Client: The target is the helix-turn-helix domain protein from Planctomycetia, possibly one domain of a longer chain.

Target sequence: MQNQARSNVLLVNAREAATMLAVSPRKLWAMTFEETPSLPYVRCGRLVRYSPNDLRRWIDVQRKGGDNDE

Starting nanobody, our first baseline: EVQLLESGGGLVQAGDSLRLSCAASGRTDDVFAMGWFRQAPGKEREFVAAIDLFGGSTYYADSVKGRFTISRDNAKNTVYLQMNSLKPEDTAIYYCAAQDANDFVVSLEPDDYDYWGQGTQVTVSS

This is the structural model for those sequences.
């Protein structure tokens, strides 16, 4: 289950999401609330959380240079 | 780790103004919010004001609205608390505090703040 350890986590906080994406928390904030297309997030009350599965899907949408170059 | 250094406290008379400063150093890129709490003798630490360093929103306790203003200089990693029309009831140790970027929500609760300064005394004589 080592390759699936993070798949058991349903939501992560902003610091964890920023680390997973290798960006600063300020950049993550901008990606979520200022930039388009927006990084998807979940509100738990007032708290901002991120789904690792949503982050992976968002990465796929942002991907450049792969299949498009073939 | 973030270190916080307060300055600007002192002894003043009712009606005077003071400006507190809090300089942050260390891993400041992870800090979402900075603010001020105060503790009078025999009382619990209470929220005074806070500022969201990413979005710029400000928050104030009802007891200080209209008299105190929080502001920031992100280039210097410093927040300021301008305290006008001071009252004897404002006498307290004022603590600077900083909140990590975990939730993207400014908290009014001291338990949600991750880093604390040593405090600066503000004394307002009647």
């Amino acid at each position: 289950m080592q390759n699936q350890a993070r798949s058991n986590v349903l939501l992560v906080n902003a610091r964890e999401a920023a680390t997973m994406l290798a960006v600063s928390p300020r950049k993550l904030w901008a990606m979520t609330f200022e930039e388009t297309p927006s990084l998807p997030y979940v509100r738990c009350g007032r708290l901002v959380r991120y789904s690792p599965n949503d982050l992976r899907r968002w990465i796929d949408v942002q991907r450049k240079g792969g299949d498009n170059d073939e | 780790e973030v270190q916080l250094l307060e300055s600007g406290g002192g002894l003043v008379q009712a009606g005077d103004s003071l400006r507190l400063s809090c300089a942050a150093s260390g891993r400041t890129d992870d800090v979402f919010a900075m603010g001020w709490f105060r503790q009078a003798p025999g009382k619990e630490r209470e929220f005074v004001a806070a500022i969201d360093l990413f979005g710029g929103s400000t928050y104030y306790a009802d007891s200080v609205k209209g008299r105190f203003t929080i502001s920031r200089d992100n280039a210097k990693n410093t927040v300021y608390l301008q305290m006008n029309s001071l009252k004897p009831e404002d006498t307290a140790i004022y603590y600077c505090a900083a909140q990590d970027a975990n939730d993207f929500v400014v908290s009014l609760e001291p338990d949600d703040y991750d880093y604390w300064g040593q405090g600066t005394q503000v004394t307002v004589s009647s």

The structures here are computer models, and each variant's ranking is computed from them too; nothing has been measured.

Take N102G first, counting residues straight along the nanobody chain. N102 sits in CDR3, where its backbone hydrogen bonds with the backbone of the target's A14. What happens when the side chain is removed?

Consultant: The variant ranks lower, so the baseline stays as it was. G102 keeps the backbone hydrogen bond with A14, but its neighbour D103 loses its own backbone hydrogen bond with the target's V48. V105 picks up a contact with the target's L47, which doesn't make up the difference. Glycine is the most flexible residue, so a likely reason is that this stretch of CDR3 is held less firmly in place.

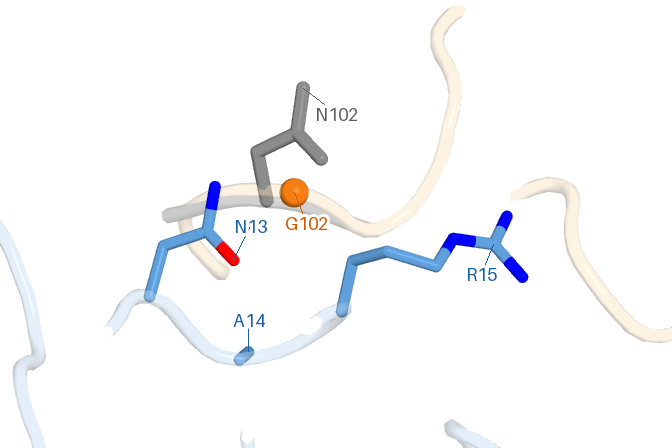
N102G in close-up, with the old side chain in gray, the new residue in orange and the target's N13, A14 and R15 in blue. The close-ups each come from a single predicted structure, whose polar contacts are dashed; the text follows the consensus of the predictions, so the two can differ.

Client: Next, F54N in CDR2. The phenylalanine lies against three residues on one of the target's helices: P25, R26 and W29. Can a small polar side chain do that job?

Consultant: It ranks far lower, and F54 stays. N54 still touches W29 but loses P25 and R26. The backbone of the binder's D30 gains a hydrogen bond to the target's R15, with no visible benefit to the ranking. Asparagine is smaller and polar, so it probably covers this largely greasy patch poorly.

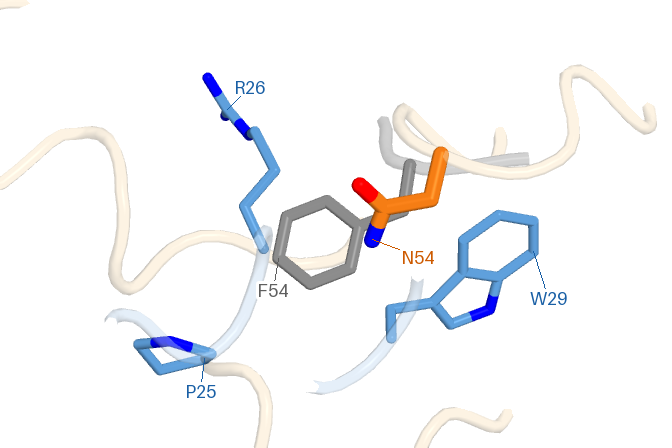
F54N in close-up, with the target's P25, R26 and W29.

Client: Then F104P, in CDR3. F104 reaches into a pocket lined by the target's A14, L28, W29 and V48. Proline is also nonpolar, so how does it do?

Consultant: This variant also falls far below the baseline, which is unchanged. The model doesn't place P104 with any confidence, so its contacts can't be read. Proline is nonpolar but much smaller than phenylalanine and has no aromatic ring, so it probably can't fill the same space.

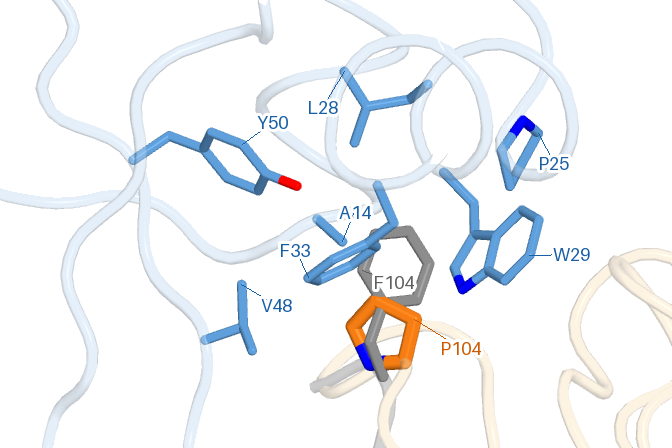
F104P in close-up, with the target's A14, P25, L28, W29, F33, V48 and Y50.

Client: What about D100L? D100, also in CDR3, forms a salt bridge with the target's R15. The mutation swaps that charge for a greasy side chain.

Consultant: It ranks higher, and D100L joins the baseline. L100 now rests against R15 instead of pairing with its charge, and N102 also comes into contact with R15. Arginine has a long carbon chain beneath its charged end, which a leucine can cover. The binder's D30 still forms a salt bridge with R15, so the target's charge isn't left without a partner.

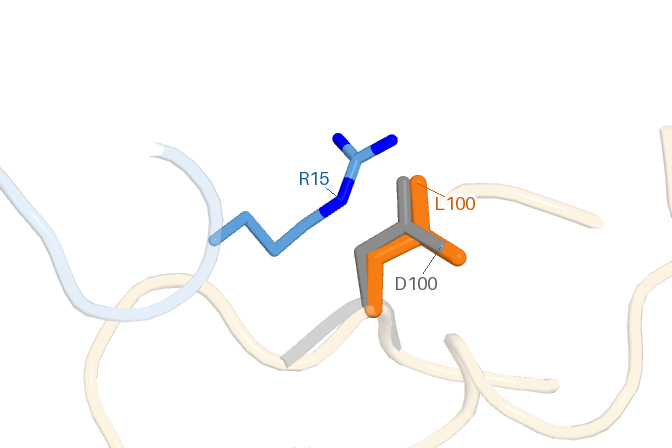
D100L in close-up beside the target's R15.

Client: With L100 in place, consider L100P+D103Y. L100 lies against the target's R15. D103 touches the target's L47, shares a backbone hydrogen bond with V48 and forms a salt bridge with R49.

Consultant: The pair ranks far lower, and neither mutation is kept. P100 has only a marginal contact with R15. Y103 still touches L47, but the hydrogen bond with V48 and the salt bridge with R49 are both gone. Tyrosine carries no negative charge to offer R49, which probably hurts, though the two mutations came together and their shares can't be separated.

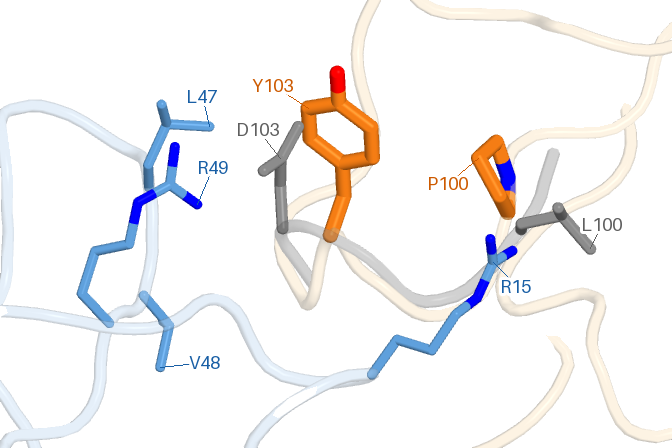
L100P and D103Y in close-up, with the target's R15, L47, V48 and R49.

Client: Another pair: D29S+N102D. D29, in CDR1, only grazes the target's P25. N102 has its backbone hydrogen bond with A14 and now a contact with R15 as well. What does an acid at 102 do?

Consultant: This variant ranks higher, so both mutations carry forward. D102 keeps the backbone hydrogen bond with A14, reaches the target's N13 and forms a salt bridge with R15. D30 gives up its own salt bridge with R15 but stays in contact with it. S29 still only grazes P25. The new charge pairing at 102 is the plausible source of the gain, but D29S was never tested alone, so it may have contributed.

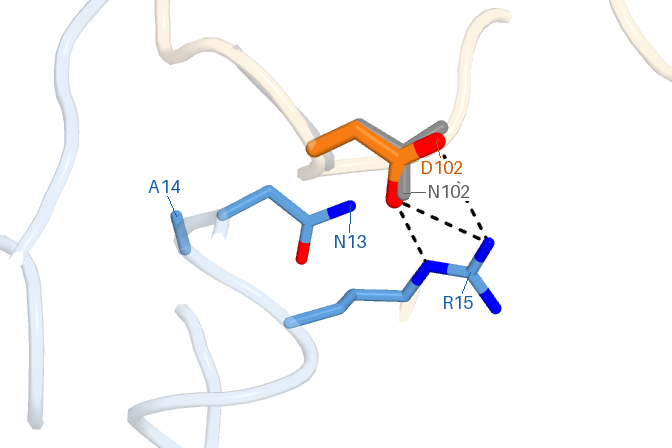
N102D in close-up, with the target's N13, A14 and R15.

Client: Back to CDR2 for F54D. F54 still covers P25, R26 and W29, and one of those is an arginine. Could an acid pair with it?

Consultant: The prediction doesn't support that: the variant ranks far lower, and F54 remains. D54 isn't placed confidently, so no pairing with R26 can be claimed. A small charged side chain is likely to be a poor replacement for an aromatic ring beside proline and tryptophan. Asparagine's result at this position points the same way.

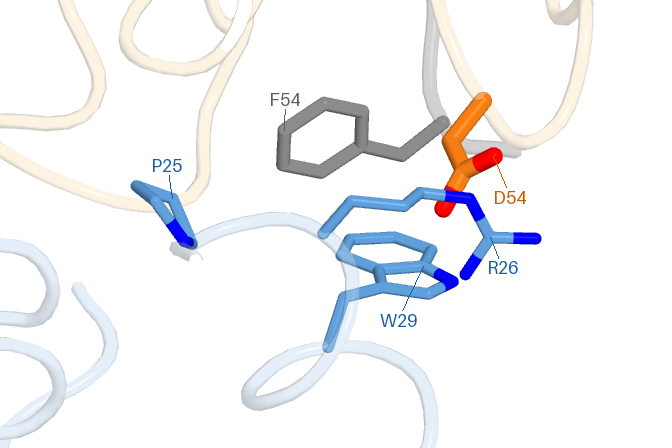
F54D in close-up, the variant laid onto the baseline's pose, with the target's P25, R26 and W29.

Client: Also in CDR2, D52R reverses a charge. D52 hardly meets the target, with just a slight brush against W29.

Consultant: Here the variant ranks higher, and D52R enters the baseline. R52 makes a proper contact with W29 where the aspartate had almost none. Arginine is long enough to reach the tryptophan, and a positive charge often sits well against an aromatic ring. That probably explains the gain.

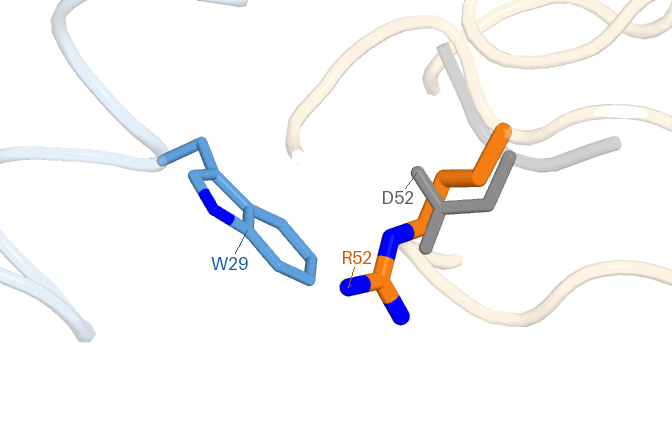
D52R in close-up beside the target's W29.

Client: So the baseline now has S29, R52, L100 and D102. On top of that, try S29Q+L100F. S29 barely meets P25, while L100 lies against R15. Would a larger greasy residue at 100 cover more of that arginine?

Consultant: The pair ranks lower, and the baseline keeps S29 and L100. F100 does still contact R15, and Q29 still only grazes P25, but D30 loses its contact with R15. Perhaps the bulkier ring crowds D30 away from the arginine. Since Q29 came along with it, the drop can't be pinned on F100 alone.

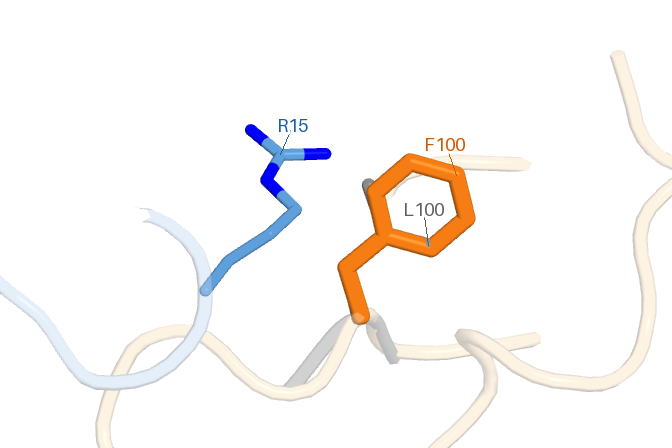
L100F in close-up beside the target's R15.

Client: Then L100Q by itself. Glutamine is close to leucine in size, but it can hydrogen bond with R15 rather than simply lie against it.

Consultant: It does form that hydrogen bond, yet the variant ranks lower and L100 stays. Around it, D30 shifts its contact from R15 to P25. D102 loses both its contact with N13 and its backbone hydrogen bond to the target's R49. One polar bond seems not to repay the loss of leucine's greasy surface, especially as D102 already meets R15 with a charge.

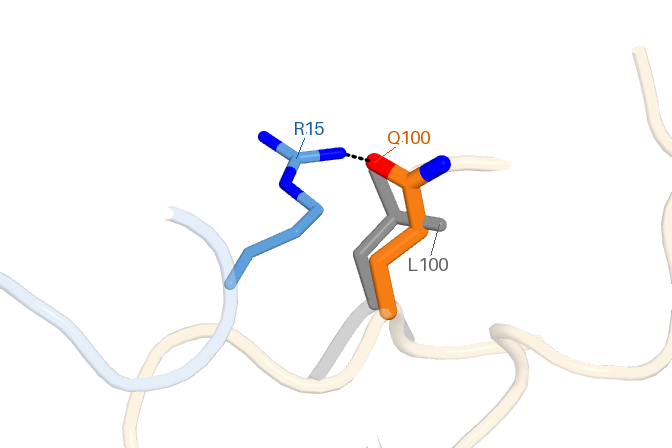
L100Q in close-up beside the target's R15.

Client: Now D103E, which keeps the charge and adds length. D103 touches L47, shares the backbone hydrogen bond with V48 and forms the salt bridge with R49.

Consultant: Even this mild-looking swap ranks far lower, leaving D103 in the baseline. E103 retains the contact with L47 and the salt bridge with R49, but loses the backbone hydrogen bond with V48. Nearby, D30 loses R15, and D102 loses N13 and its backbone hydrogen bond to R49. The charge is the same, so the extra length is the likely culprit, shifting the loop out of its best fit.

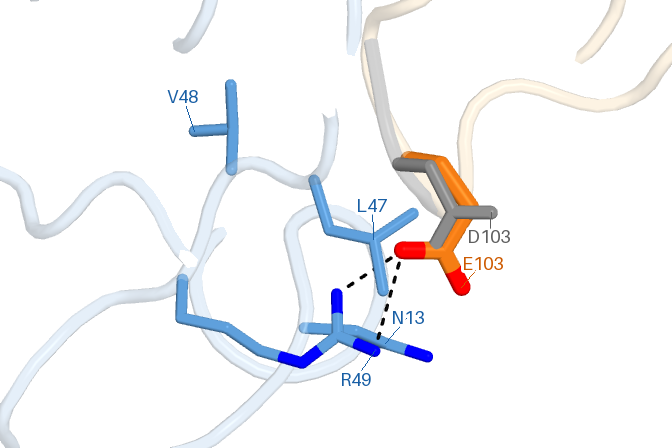
D103E in close-up, with the target's N13, L47, V48 and R49.

Client: Consider F54V+A101D, one mutation in CDR2 and one in CDR3. F54 covers P25, R26 and W29. A101 touches P25 and shares a backbone hydrogen bond with R15.

Consultant: Together they rank far lower, and both are dropped. Neither V54 nor D101 is placed with confidence, so the contacts can't say which mutation does the damage. Valine is greasy but much smaller than phenylalanine, while aspartate puts a charge where a small nonpolar residue met proline. Either could plausibly hurt.

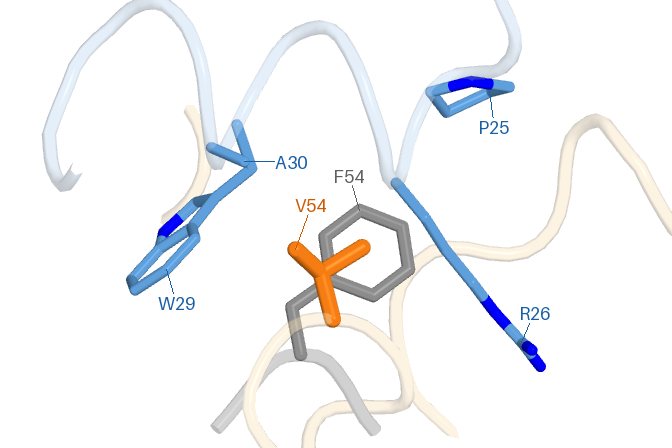
F54V in close-up, with the target's P25, R26, W29 and A30.

Client: R52 gained its place by touching W29. Would R52F, aromatic against aromatic, do better?

Consultant: No, it ranks far lower, and R52 holds its position. F52 does touch W29, but F32 loses its own contact with that same tryptophan. L100 also comes away from R15, and D102 from N13. A plausible reading is that a second phenylalanine competes with F32 for W29, whereas arginine can share it.

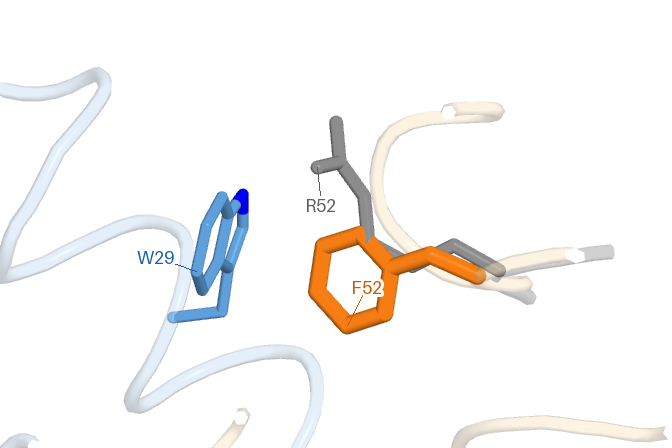
R52F in close-up beside the target's W29.

Client: That brings up F32 itself, in CDR1, whose contact is with W29. What does F32I do, keeping the residue greasy but removing the ring?

Consultant: The variant ranks far lower, and F32 is retained. I32 makes no steady contact with the target at all. F104 gains a contact with the target's F33, but D30 and L100 both lose R15, and D102 loses N13. Isoleucine is smaller and has no flat ring to set against tryptophan, which probably accounts for the lost contact.

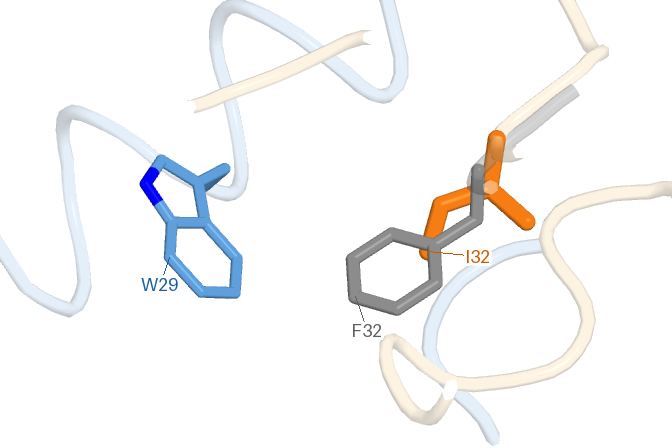
F32I in close-up beside the target's W29.

Client: Next, L100T+F104I. L100 lies against R15. F104 fills its pocket among A14, L28, W29 and V48, and in the current baseline it touches Y50 too.

Consultant: This pair ranks far lower as well, so the baseline is unchanged. Neither new side chain is confidently placed, and the contacts offer no detailed explanation. Both replacements are smaller than the originals, so underfilling is a reasonable guess, but the two effects can't be told apart.

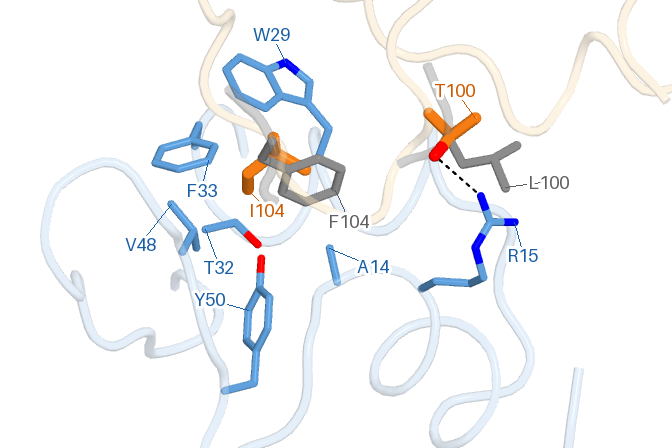
L100T and F104I in close-up, with the target's A14, R15, W29, T32, F33, V48 and Y50.

Client: One more at position 54: F54M. Methionine is long, flexible and greasy, so it might still cover P25, R26 and W29.

Consultant: It does touch all three, yet it ranks far lower, and F54 stays. Elsewhere, D30 loses its contact with R15, and D102 loses its backbone hydrogen bond to R49. The direct contacts don't explain so large a drop. The missing aromatic ring is the likeliest difference, but that is only an inference.

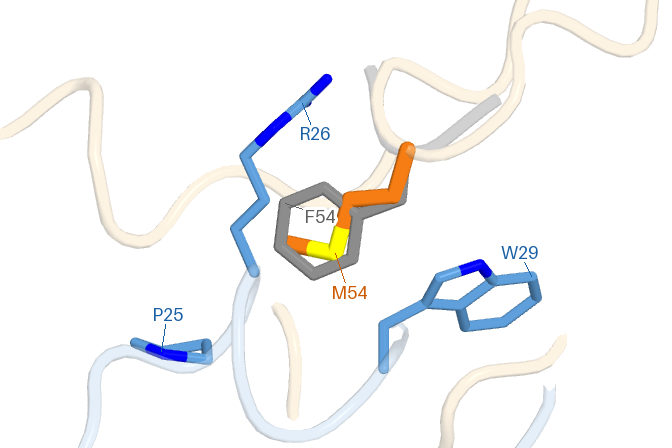
F54M in close-up, with the target's P25, R26 and W29.

Client: Where does that leave the best design?

Consultant: It is the baseline with four mutations, D29S+D52R+D100L+N102D, and it ranks far higher than the starting nanobody. The model of its interface is confident, though whether it binds in reality is unknown.

Final nanobody sequence: EVQLLESGGGLVQAGDSLRLSCAASGRTSDVFAMGWFRQAPGKEREFVAAIRLFGGSTYYADSVKGRFTISRDNAKNTVYLQMNSLKPEDTAIYYCAAQLADDFVVSLEPDDYDYWGQGTQVTVSS

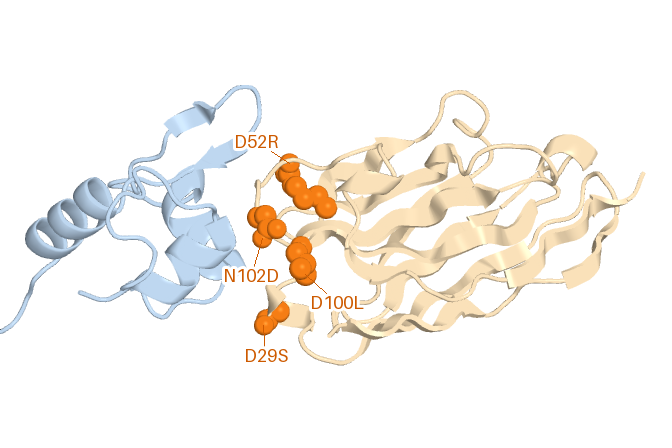
The whole final complex, with the target in pale blue, the nanobody in pale orange and the side chains that differ from the start as orange spheres.

Client: So what does this target want from a binder?

Consultant: The predictions favor aromatic side chains over the target's helix around P25, R26 and W29. Position 54 should stay phenylalanine: asparagine, aspartate and methionine each rank far lower there, so touching the right residues isn't enough. F32 belongs against W29, and isoleucine loses that contact. R52 suits the same tryptophan from CDR2, where phenylalanine does not.

F104 should keep filling the pocket formed by A14, L28, W29, V48 and Y50. Proline fails there in the model. Isoleucine was tried only alongside L100T, so the case against it is weaker.

The target's R15 favors a mixed approach: greasy leucine at 100, with acidic D102 supplying the charge. Glutamine at 100 ranks lower on its own; phenylalanine, threonine and proline were tested only in losing pairs. At 102, glycine ranks lower than the original asparagine, while aspartate's benefit arrived together with D29S.

D103 needs both its charge and its short length, to meet R49 while holding the backbone bond with V48. Glutamate keeps the charge and still ranks far lower.

What to avoid, then, is small or polar residues at 54, loss of the ring at 32, and extra length at 103. A101 is best left alone for now, since its only mutation came paired with F54V.